Engineer: The target is a bacterial polymerase nucleotidyl transferase domain-containing protein, and the binder is a nanobody, numbered sequentially along its chain.

Target: MTGQIDMTPQERAIVLRILNEIVPDREVRAFGSRVTGKAKPFSDLDLAIMGDAPLSLGTRARLEEAFSESQLPWKVDVIDWLKIDTDFQNIIRKNWIILEL

Starting design: QVQLVESGGGSVQAGGSLRLSCAASGYTDSLRIVGWFRQAPGKEREGVAALLPGLGSAYYADSVKGRFTVSLDNAKNTVYLQMNSLKPEDTALYYCAAADKYPSSFTASSEYDYWGQGTQVTVSA

The predicted pose of the binder on its target:
């Protein structure tokens, strides 16, 4: 239970393929309702992209396009960890899971 | 596509309590954050508190920590701001705001997509 993200193995494979193609050098953390156990069937998957520098606009656009065009039954929201403030970071880190690429 | 209506404002003496309501209608399942802002005459609008339904967490500005509490009634699509131990400095027009995406900060008012009309809170000495 702890350490589980609310998604099927097939959905996980799609997410990991996209992340490995576009941001293979970044650690990714899942958070939000699919991690806290509060997800509805079509709740978004929330991902934080970690790293030493903000994502380029091009990379962010590629991620958004790839997830939007995928076969996932829900949306994937991507945030750039370095672009959110400390209060937000503190809340997100309370309940997140490292998404093993 | 989301409408927000605040209620529950009024006048109280210092030390009193009020509960504000923010009723949401429309396509509310997409909301990531519901925030409370306030604006006193001659001052800039400031973020007071926020609720993040998917995270089960809330944010509070330092000036209201321990006195204000946000909560959600999913059945009514209503967010509450319980305000206790009110001070004259809490006098302001209180706004409910919401967004479909997580903002960069709880207080970044320009990143909230939907706004109510506001409800007045007046706290007498």
């Amino acid at each position: 239970m702890t350490g589980q993200i609310d998604m099927t193995p097939q959905e996980r494979a799609i997410v990991l393929r996209i992340l490995n193609e576009i941001v293979p050098d970044r650690e990714v953390r899942a958070f939000g309702s699919r991690v806290t156990g509060k997800a509805k069937p079509f709740s978004d998957l929330d991902l934080a992209i970690m790293g030493d520098a903000p994502l380029s606009l091009g990379t962010r656009a590629r991620l958004e396009e790839a997830f939007s065009e995928s076969q996932l039954p829900w949306k994937v929201d991507v945030i750039d960890w370095l672009k959110i403030d400390t209060d937000f970071q503190n809340i997100i880190r309370k309940n997140w899971i490292i998404l093993e690429l | 596509q989301v409408q927000l209506v605040e209620s529950g404002g009024g006048s109280v003496q210092a030390g009193g309590s009020l509960r504000l309501s923010c009723a949401a209608s429309g396509y509310t399942d997409s909301l990531r954050i519901v925030g409370w802002f306030r604006q006193a005459p001659g001052k800039e609008r400031e973020g007071v508190a926020a609720l993040l339904p998917g995270l089960g967490s809330a944010y509070y500005a330092d000036s209201v920590k321990g006195r204000f509490t946000v909560s959600l009634d999913n059945a009514k699509n209503t967010v509450y701001l319980q305000m206790n131990s009110l001070k004259p400095e809490d006098t302001a027009l209180y706004y409910c705001a919401a967004a479909d995406k997580y903002p960069s900060s709880f207080t970044a008012s320009s990143e909230y997509d939907y706004w109510g009309q506001g409800t007045q809170v007046t706290v007498s000495a």

How does it sit?

Analyst: All structures and binding outcomes here are computed, not measured. In CDR1, the binder's R32 forms salt bridges with the target's D44, D46 and D77, and its D29 pairs with the target's K40. In CDR2, G54 hydrogen-bonds through its backbone to the target's S33 and T36, while L52, L55, S57 and Y59 cover the target's F31, G32, D87, F88 and I91. CDR3 residues 102 to 106 lie against the target's F31, D85, D87, F88 and I91.

Engineer: What does R32I+Y102F do to the binder?

Analyst: It is predicted to be severely damaging. No reliable pose emerges, so the new contacts are unknown. Isoleucine cannot replace arginine's charge at the target's aspartates, a plausible cause, but the binder's ring at 102 loses its hydroxyl at the same time.

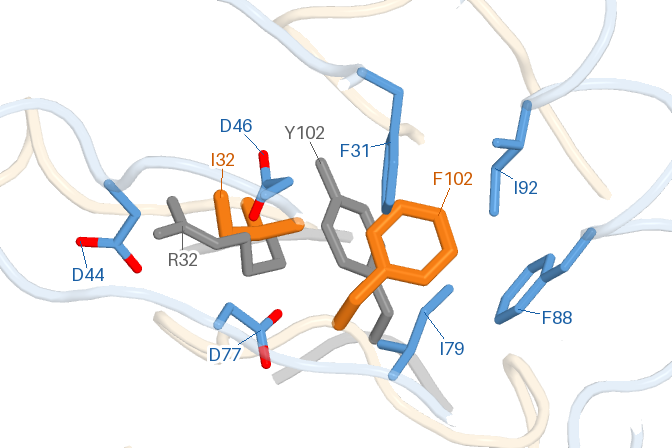
R32I+Y102F near the target's F31, D44, D46, D77 and F88, with old side chains gray, new ones orange and target residues blue. Each close-up shows one of several predicted models, with close polar atoms joined by dashes; only those that persist from model to model count as bonds in the text.

Engineer: Back on the starting design, what about S57P+Y59W in CDR2?

Analyst: The pair is predicted to be tolerated, with no real change. Proline rests on the target's I91 as serine does, and tryptophan keeps the packing on the target's D87 while adding a hydrogen bond. The binder's Y102 also picks up the target's D46 and I79. These extra contacts bring no evident gain, so the start remains the running best.

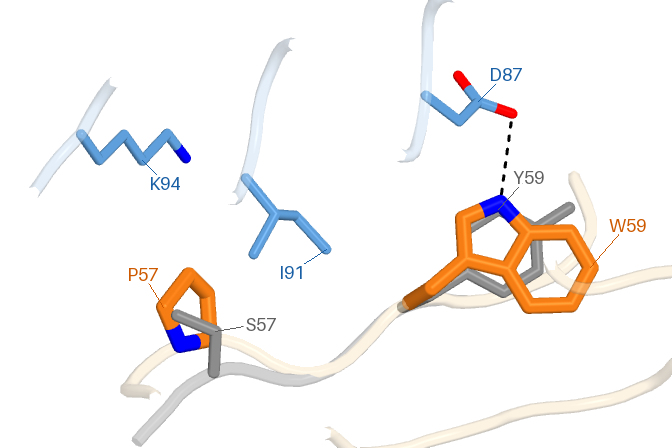
S57P+Y59W with the target's D87, I91 and K94.

Engineer: And L55E+S105G?

Analyst: That design is expected to be a weaker binder. Glutamate trades leucine's packing on the target's F31, G32 and I91 for a hydrogen bond to the G32 backbone. In CDR3, glycine only grazes the target's D85, which serine packs against. A charge probably suits the greasy patch poorly, though either edit could be responsible.

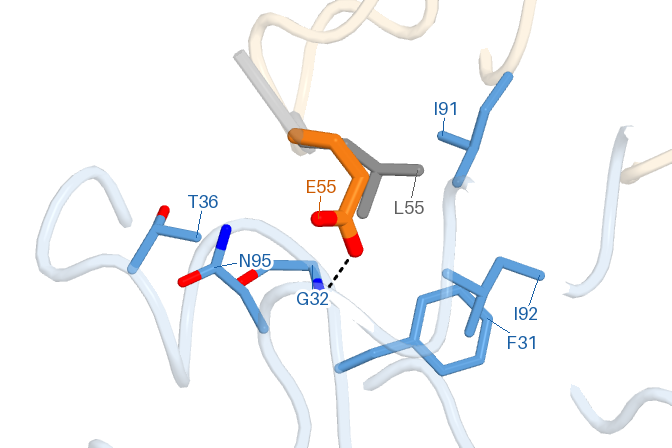
L55E with the target's F31, G32, I91 and I92.

Engineer: How does S105Y+F106L in CDR3 fare?

Analyst: It is predicted to boost binding greatly, and becomes the running best. Tyrosine offers the target's D85 a broader surface than serine. Leucine gives up phenylalanine's contact with the target's I91, but keeps D87 and F88 and gains a backbone hydrogen bond to D85. The binder's S104 now packs on the target's I84 too. The loop seems to seat better, though the credit belongs to the pair.

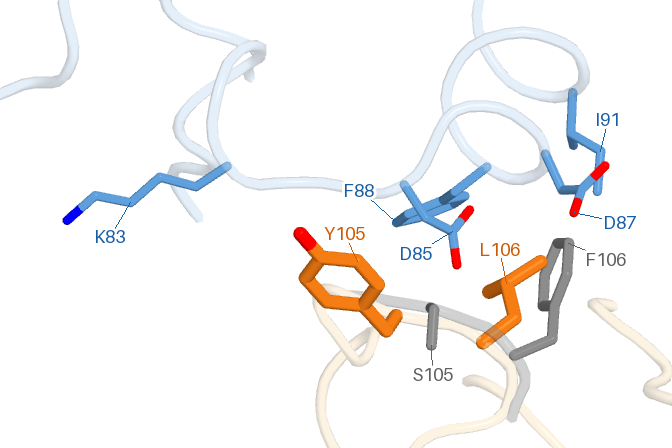
S105Y+F106L with the target's D85, D87, F88 and I91.

Engineer: Building on that, what happens with Y105F?

Analyst: It is expected to leave affinity about the same. Phenylalanine lies against the target's D85 just as tyrosine does, which suggests the hydroxyl is dispensable. The running best keeps Y105.

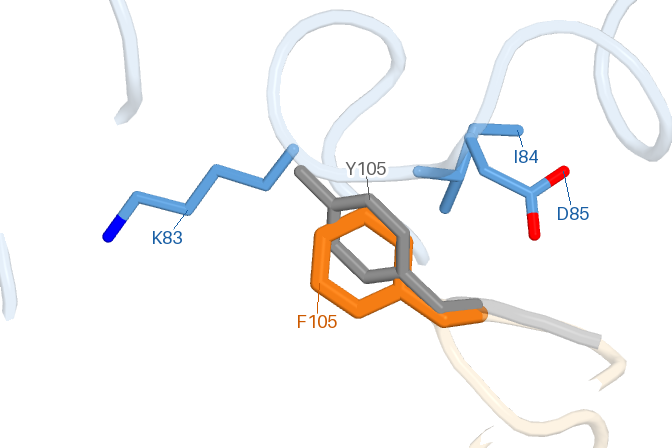
Y105F with the target's K83, I84 and D85.

Engineer: What about P103I+Y105S?

Analyst: This is expected to hurt badly. Isoleucine only brushes the target's I84 and F88, little more than proline manages. Serine hydrogen-bonds to the target's D85 in place of the ring's packing, while the binder's L106 loses its backbone bond to D85 and its contact with D87. Losing the ring, proline's rigidity or both may unsettle CDR3.

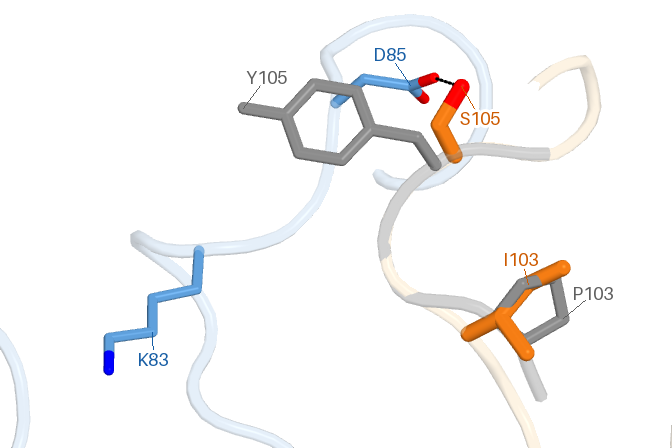
P103I+Y105S with the target's K83 and D85.

Engineer: How does S57D+Y59P compare with the running best?

Analyst: It is predicted to diminish binding. Aspartate stays on the target's I91 and adds a salt bridge to K94, but proline leaves the target's D87 for I91. The binder's G54 loses its backbone bond to the target's S33, and its L106 comes off D87. Proline may distort CDR2 enough to outweigh the new charge pair, but neither edit is tested alone.

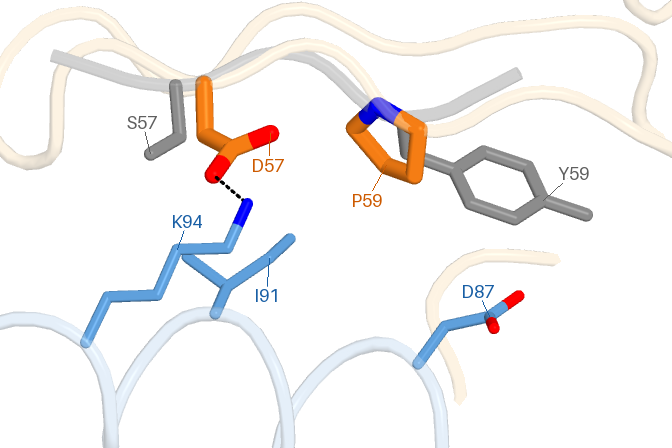
S57D+Y59P with the target's D87, I91 and K94.

Engineer: And L55I+L106A?

Analyst: A much weaker binder is expected. Isoleucine keeps the target's F31 and I91 but misses G32, and alanine has no lasting contact where leucine holds D85, D87 and F88. The binder's G54 and S104 also lose the target's S33 and I84, respectively. Some packing appears elsewhere, including on the target's F88, yet apparently cannot make up for the two leucines.

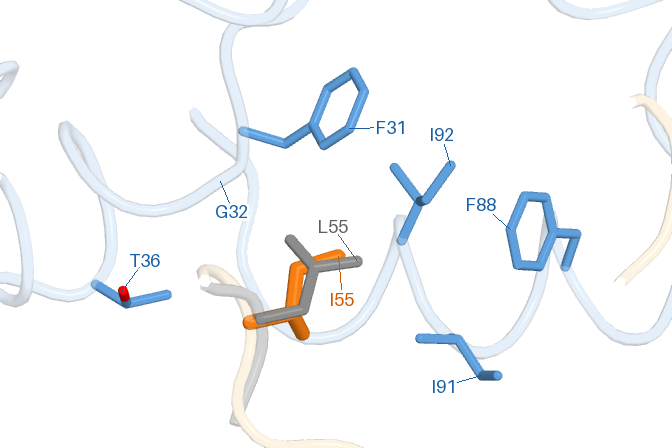
L55I with the target's F31, G32, F88 and I91.

Engineer: What does S57W+P103F give?

Analyst: It is expected to reduce affinity sharply. Large rings replace a serine on the target's I91 and a proline at the edge of F88, and no dependable pose results. Crowding or a changed loop shape is possible, but there are no contacts to confirm either.

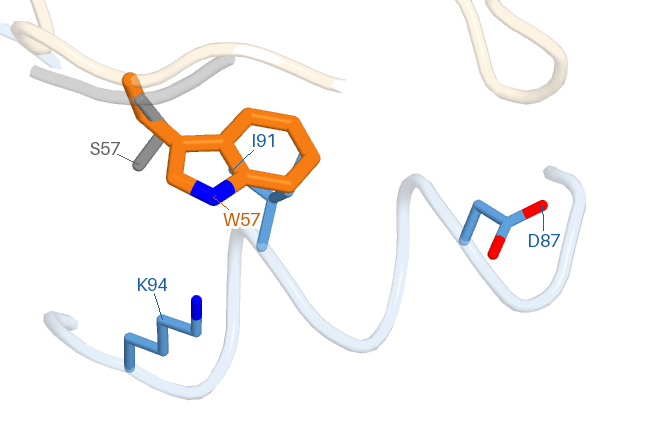
S57W, laid onto the earlier design's pose, with the target's D87, I91 and K94.

Engineer: What about R32K+S57E?

Analyst: This pair is expected to help, and the running best now carries it along with S105Y+F106L. Lysine preserves arginine's salt bridges to the target's D44, D46 and D77. Glutamate keeps serine's contact with the target's I91, and its longer chain also packs on K94 and forms a salt bridge with it. The binder's L55 extends to the target's I92. The new contacts point toward S57E, although the edits are not separated.

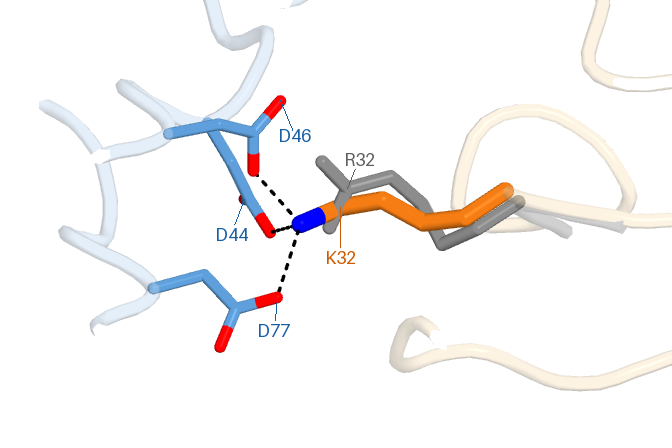
R32K with the target's D44, D46 and D77.

Engineer: From there, how does Y102I do?

Analyst: It is predicted to be highly damaging. Isoleucine touches the same target residues as tyrosine, F31, D46 and F88, so the contacts alone don't explain it. A flat ring may fit between the phenylalanines better than a short branched chain, and tyrosine's hydroxyl may suit the nearby aspartate.

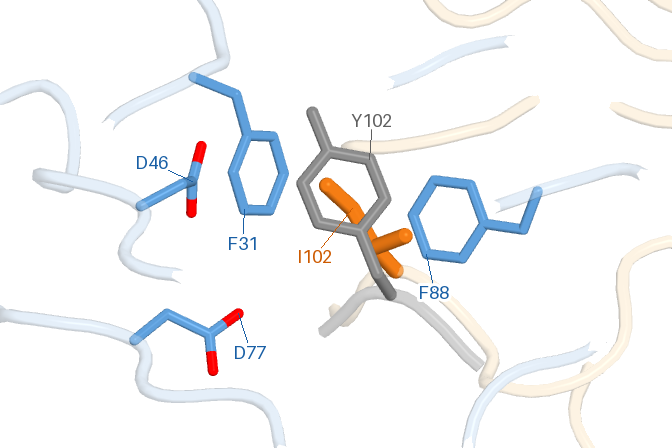
Y102I with the target's F31, D46, D77 and F88.

Engineer: And L55R?

Analyst: That edit is predicted to diminish binding steeply. Of leucine's target partners, F31, G32, I91 and I92, arginine retains only G32. The binder's G54 loses its bond to the target's S33 and its E57 slips off I91, while its Y102 gains contacts with D46 and I79. With this edit isolated, the likely lesson is that the patch needs a well-fitting nonpolar side chain, which also helps hold CDR2 in place.

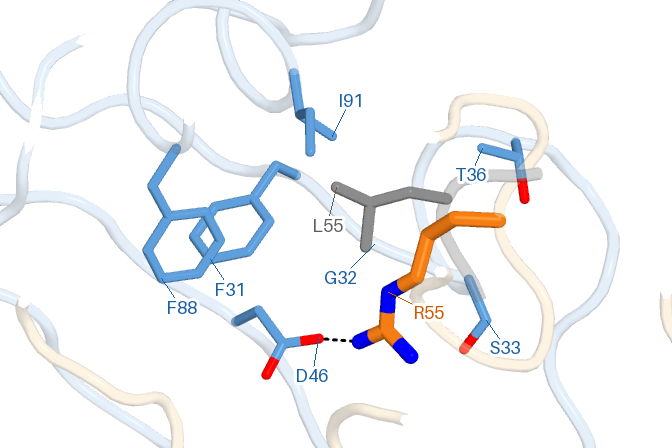
L55R with the target's F31, G32, S33 and I91.

Engineer: What comes of Y59F+S104I?

Analyst: The combination is expected to hurt. Phenylalanine maintains tyrosine's packing on the target's D87. Isoleucine keeps the backbone hydrogen bond to the target's D85 but loses serine's packing on I84. That makes position 104 the more visible suspect, without clearing Y59F.

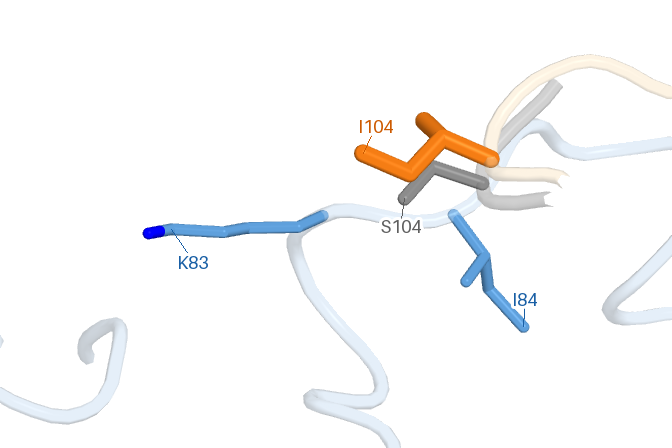
S104I with the target's K83 and I84.

Engineer: And S104V alone?

Analyst: It is expected to reduce affinity. Again the backbone bond to the target's D85 survives and the I84 contact disappears. Valine and isoleucine both branch close to the backbone, so this spot probably favors a small serine, even beside a hydrophobic target residue.

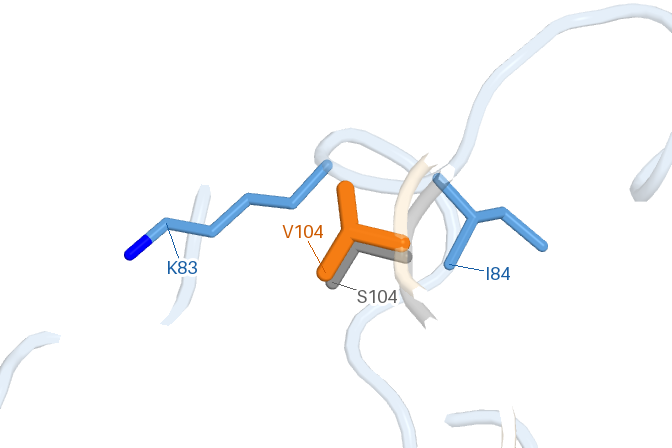
S104V with the target's K83 and I84.

Engineer: What about K101P in CDR3?

Analyst: It is predicted to be advantageous, and joins the running best. Both lysine and proline merely skim the target's D77. The binder's D29 even loses its salt bridge to the target's K40, and its D100 comes close to the like-charged target D44. The contacts don't account for the gain. Proline may stiffen CDR3 in a useful shape.

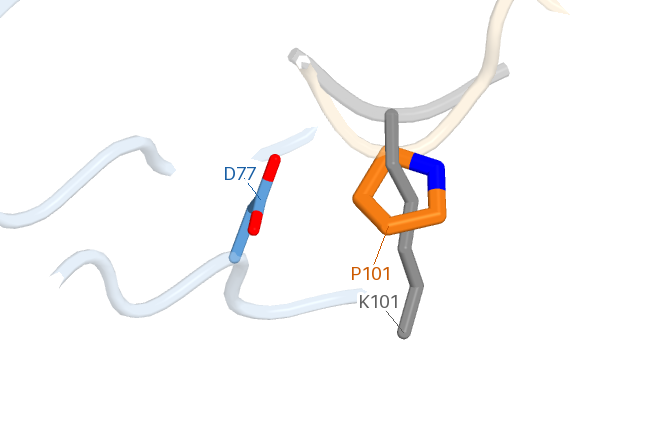
K101P with the target's D77.

Engineer: How does G56Y+Y59K in CDR2 fare?

Analyst: This design is expected to be a weaker binder. Tyrosine packs on the target's T36 and K38, where glycine hardly reaches K38. Lysine keeps the packing on the target's D87 and adds a salt bridge. However, the binder's G54 loses its bond to the target's S33, and its L106 loses D87. The additions seem to come at the cost of the existing fit.

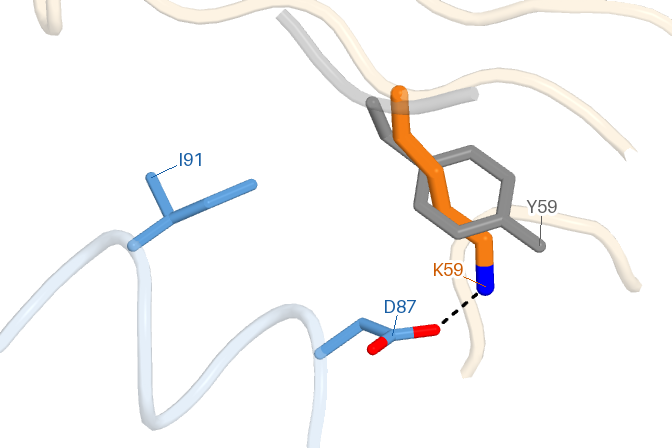
Y59K with the target's D87 and I91.

Engineer: And G56K?

Analyst: It is predicted to be tolerated, with essentially no change. Lysine also reaches the target's T36 and K38, perhaps with the added packing offset by like-charge repulsion from K38. Position 56 can evidently take a long side chain, but the running best keeps glycine.

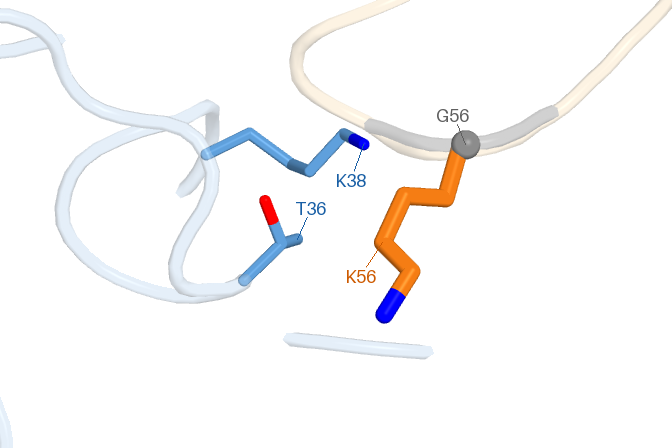
G56K with the target's T36 and K38.

Engineer: Which design comes out best overall?

Analyst: The one carrying R32K+S57E+K101P+S105Y+F106L. It is expected to be a much stronger binder than the start, and its modelled interface is confident.

Final design: QVQLVESGGGSVQAGGSLRLSCAASGYTDSLKIVGWFRQAPGKEREGVAALLPGLGEAYYADSVKGRFTVSLDNAKNTVYLQMNSLKPEDTALYYCAAADPYPSYLTASSEYDYWGQGTQVTVSA

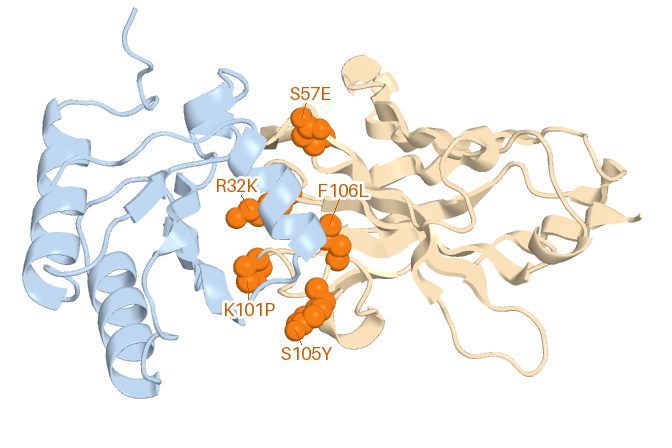
The whole final complex, with the target pale blue, the binder pale orange and side chains that differ from the start as orange spheres.

Engineer: So what does this target want from a binder?

Analyst: The predictions favor a positive charge at binder position 32, facing the target's D44, D46 and D77, and glutamate at 57, facing its K94. They favor leucine at 55 on the target's F31, I91 and I92, with the neighboring G54 backbone bonded to the target's S33, and tyrosine or a similar ring at 59 against its D87.

In CDR3, they favor proline at 101, tyrosine at 102 against the target's F31 and F88, and serine at 104 beside its I84. A ring at 105 and leucine at 106 complete the hold around the target's D85, D87 and F88.

They disfavor charge at 55, isoleucine at 102 and branched side chains at 104. Designs that remove the charge at 32, replace proline at 103 or shrink 106 to alanine also fare poorly, though always alongside another edit. A new salt bridge or hydrogen bond is not predicted to pay off when the existing packing and backbone bonds give way.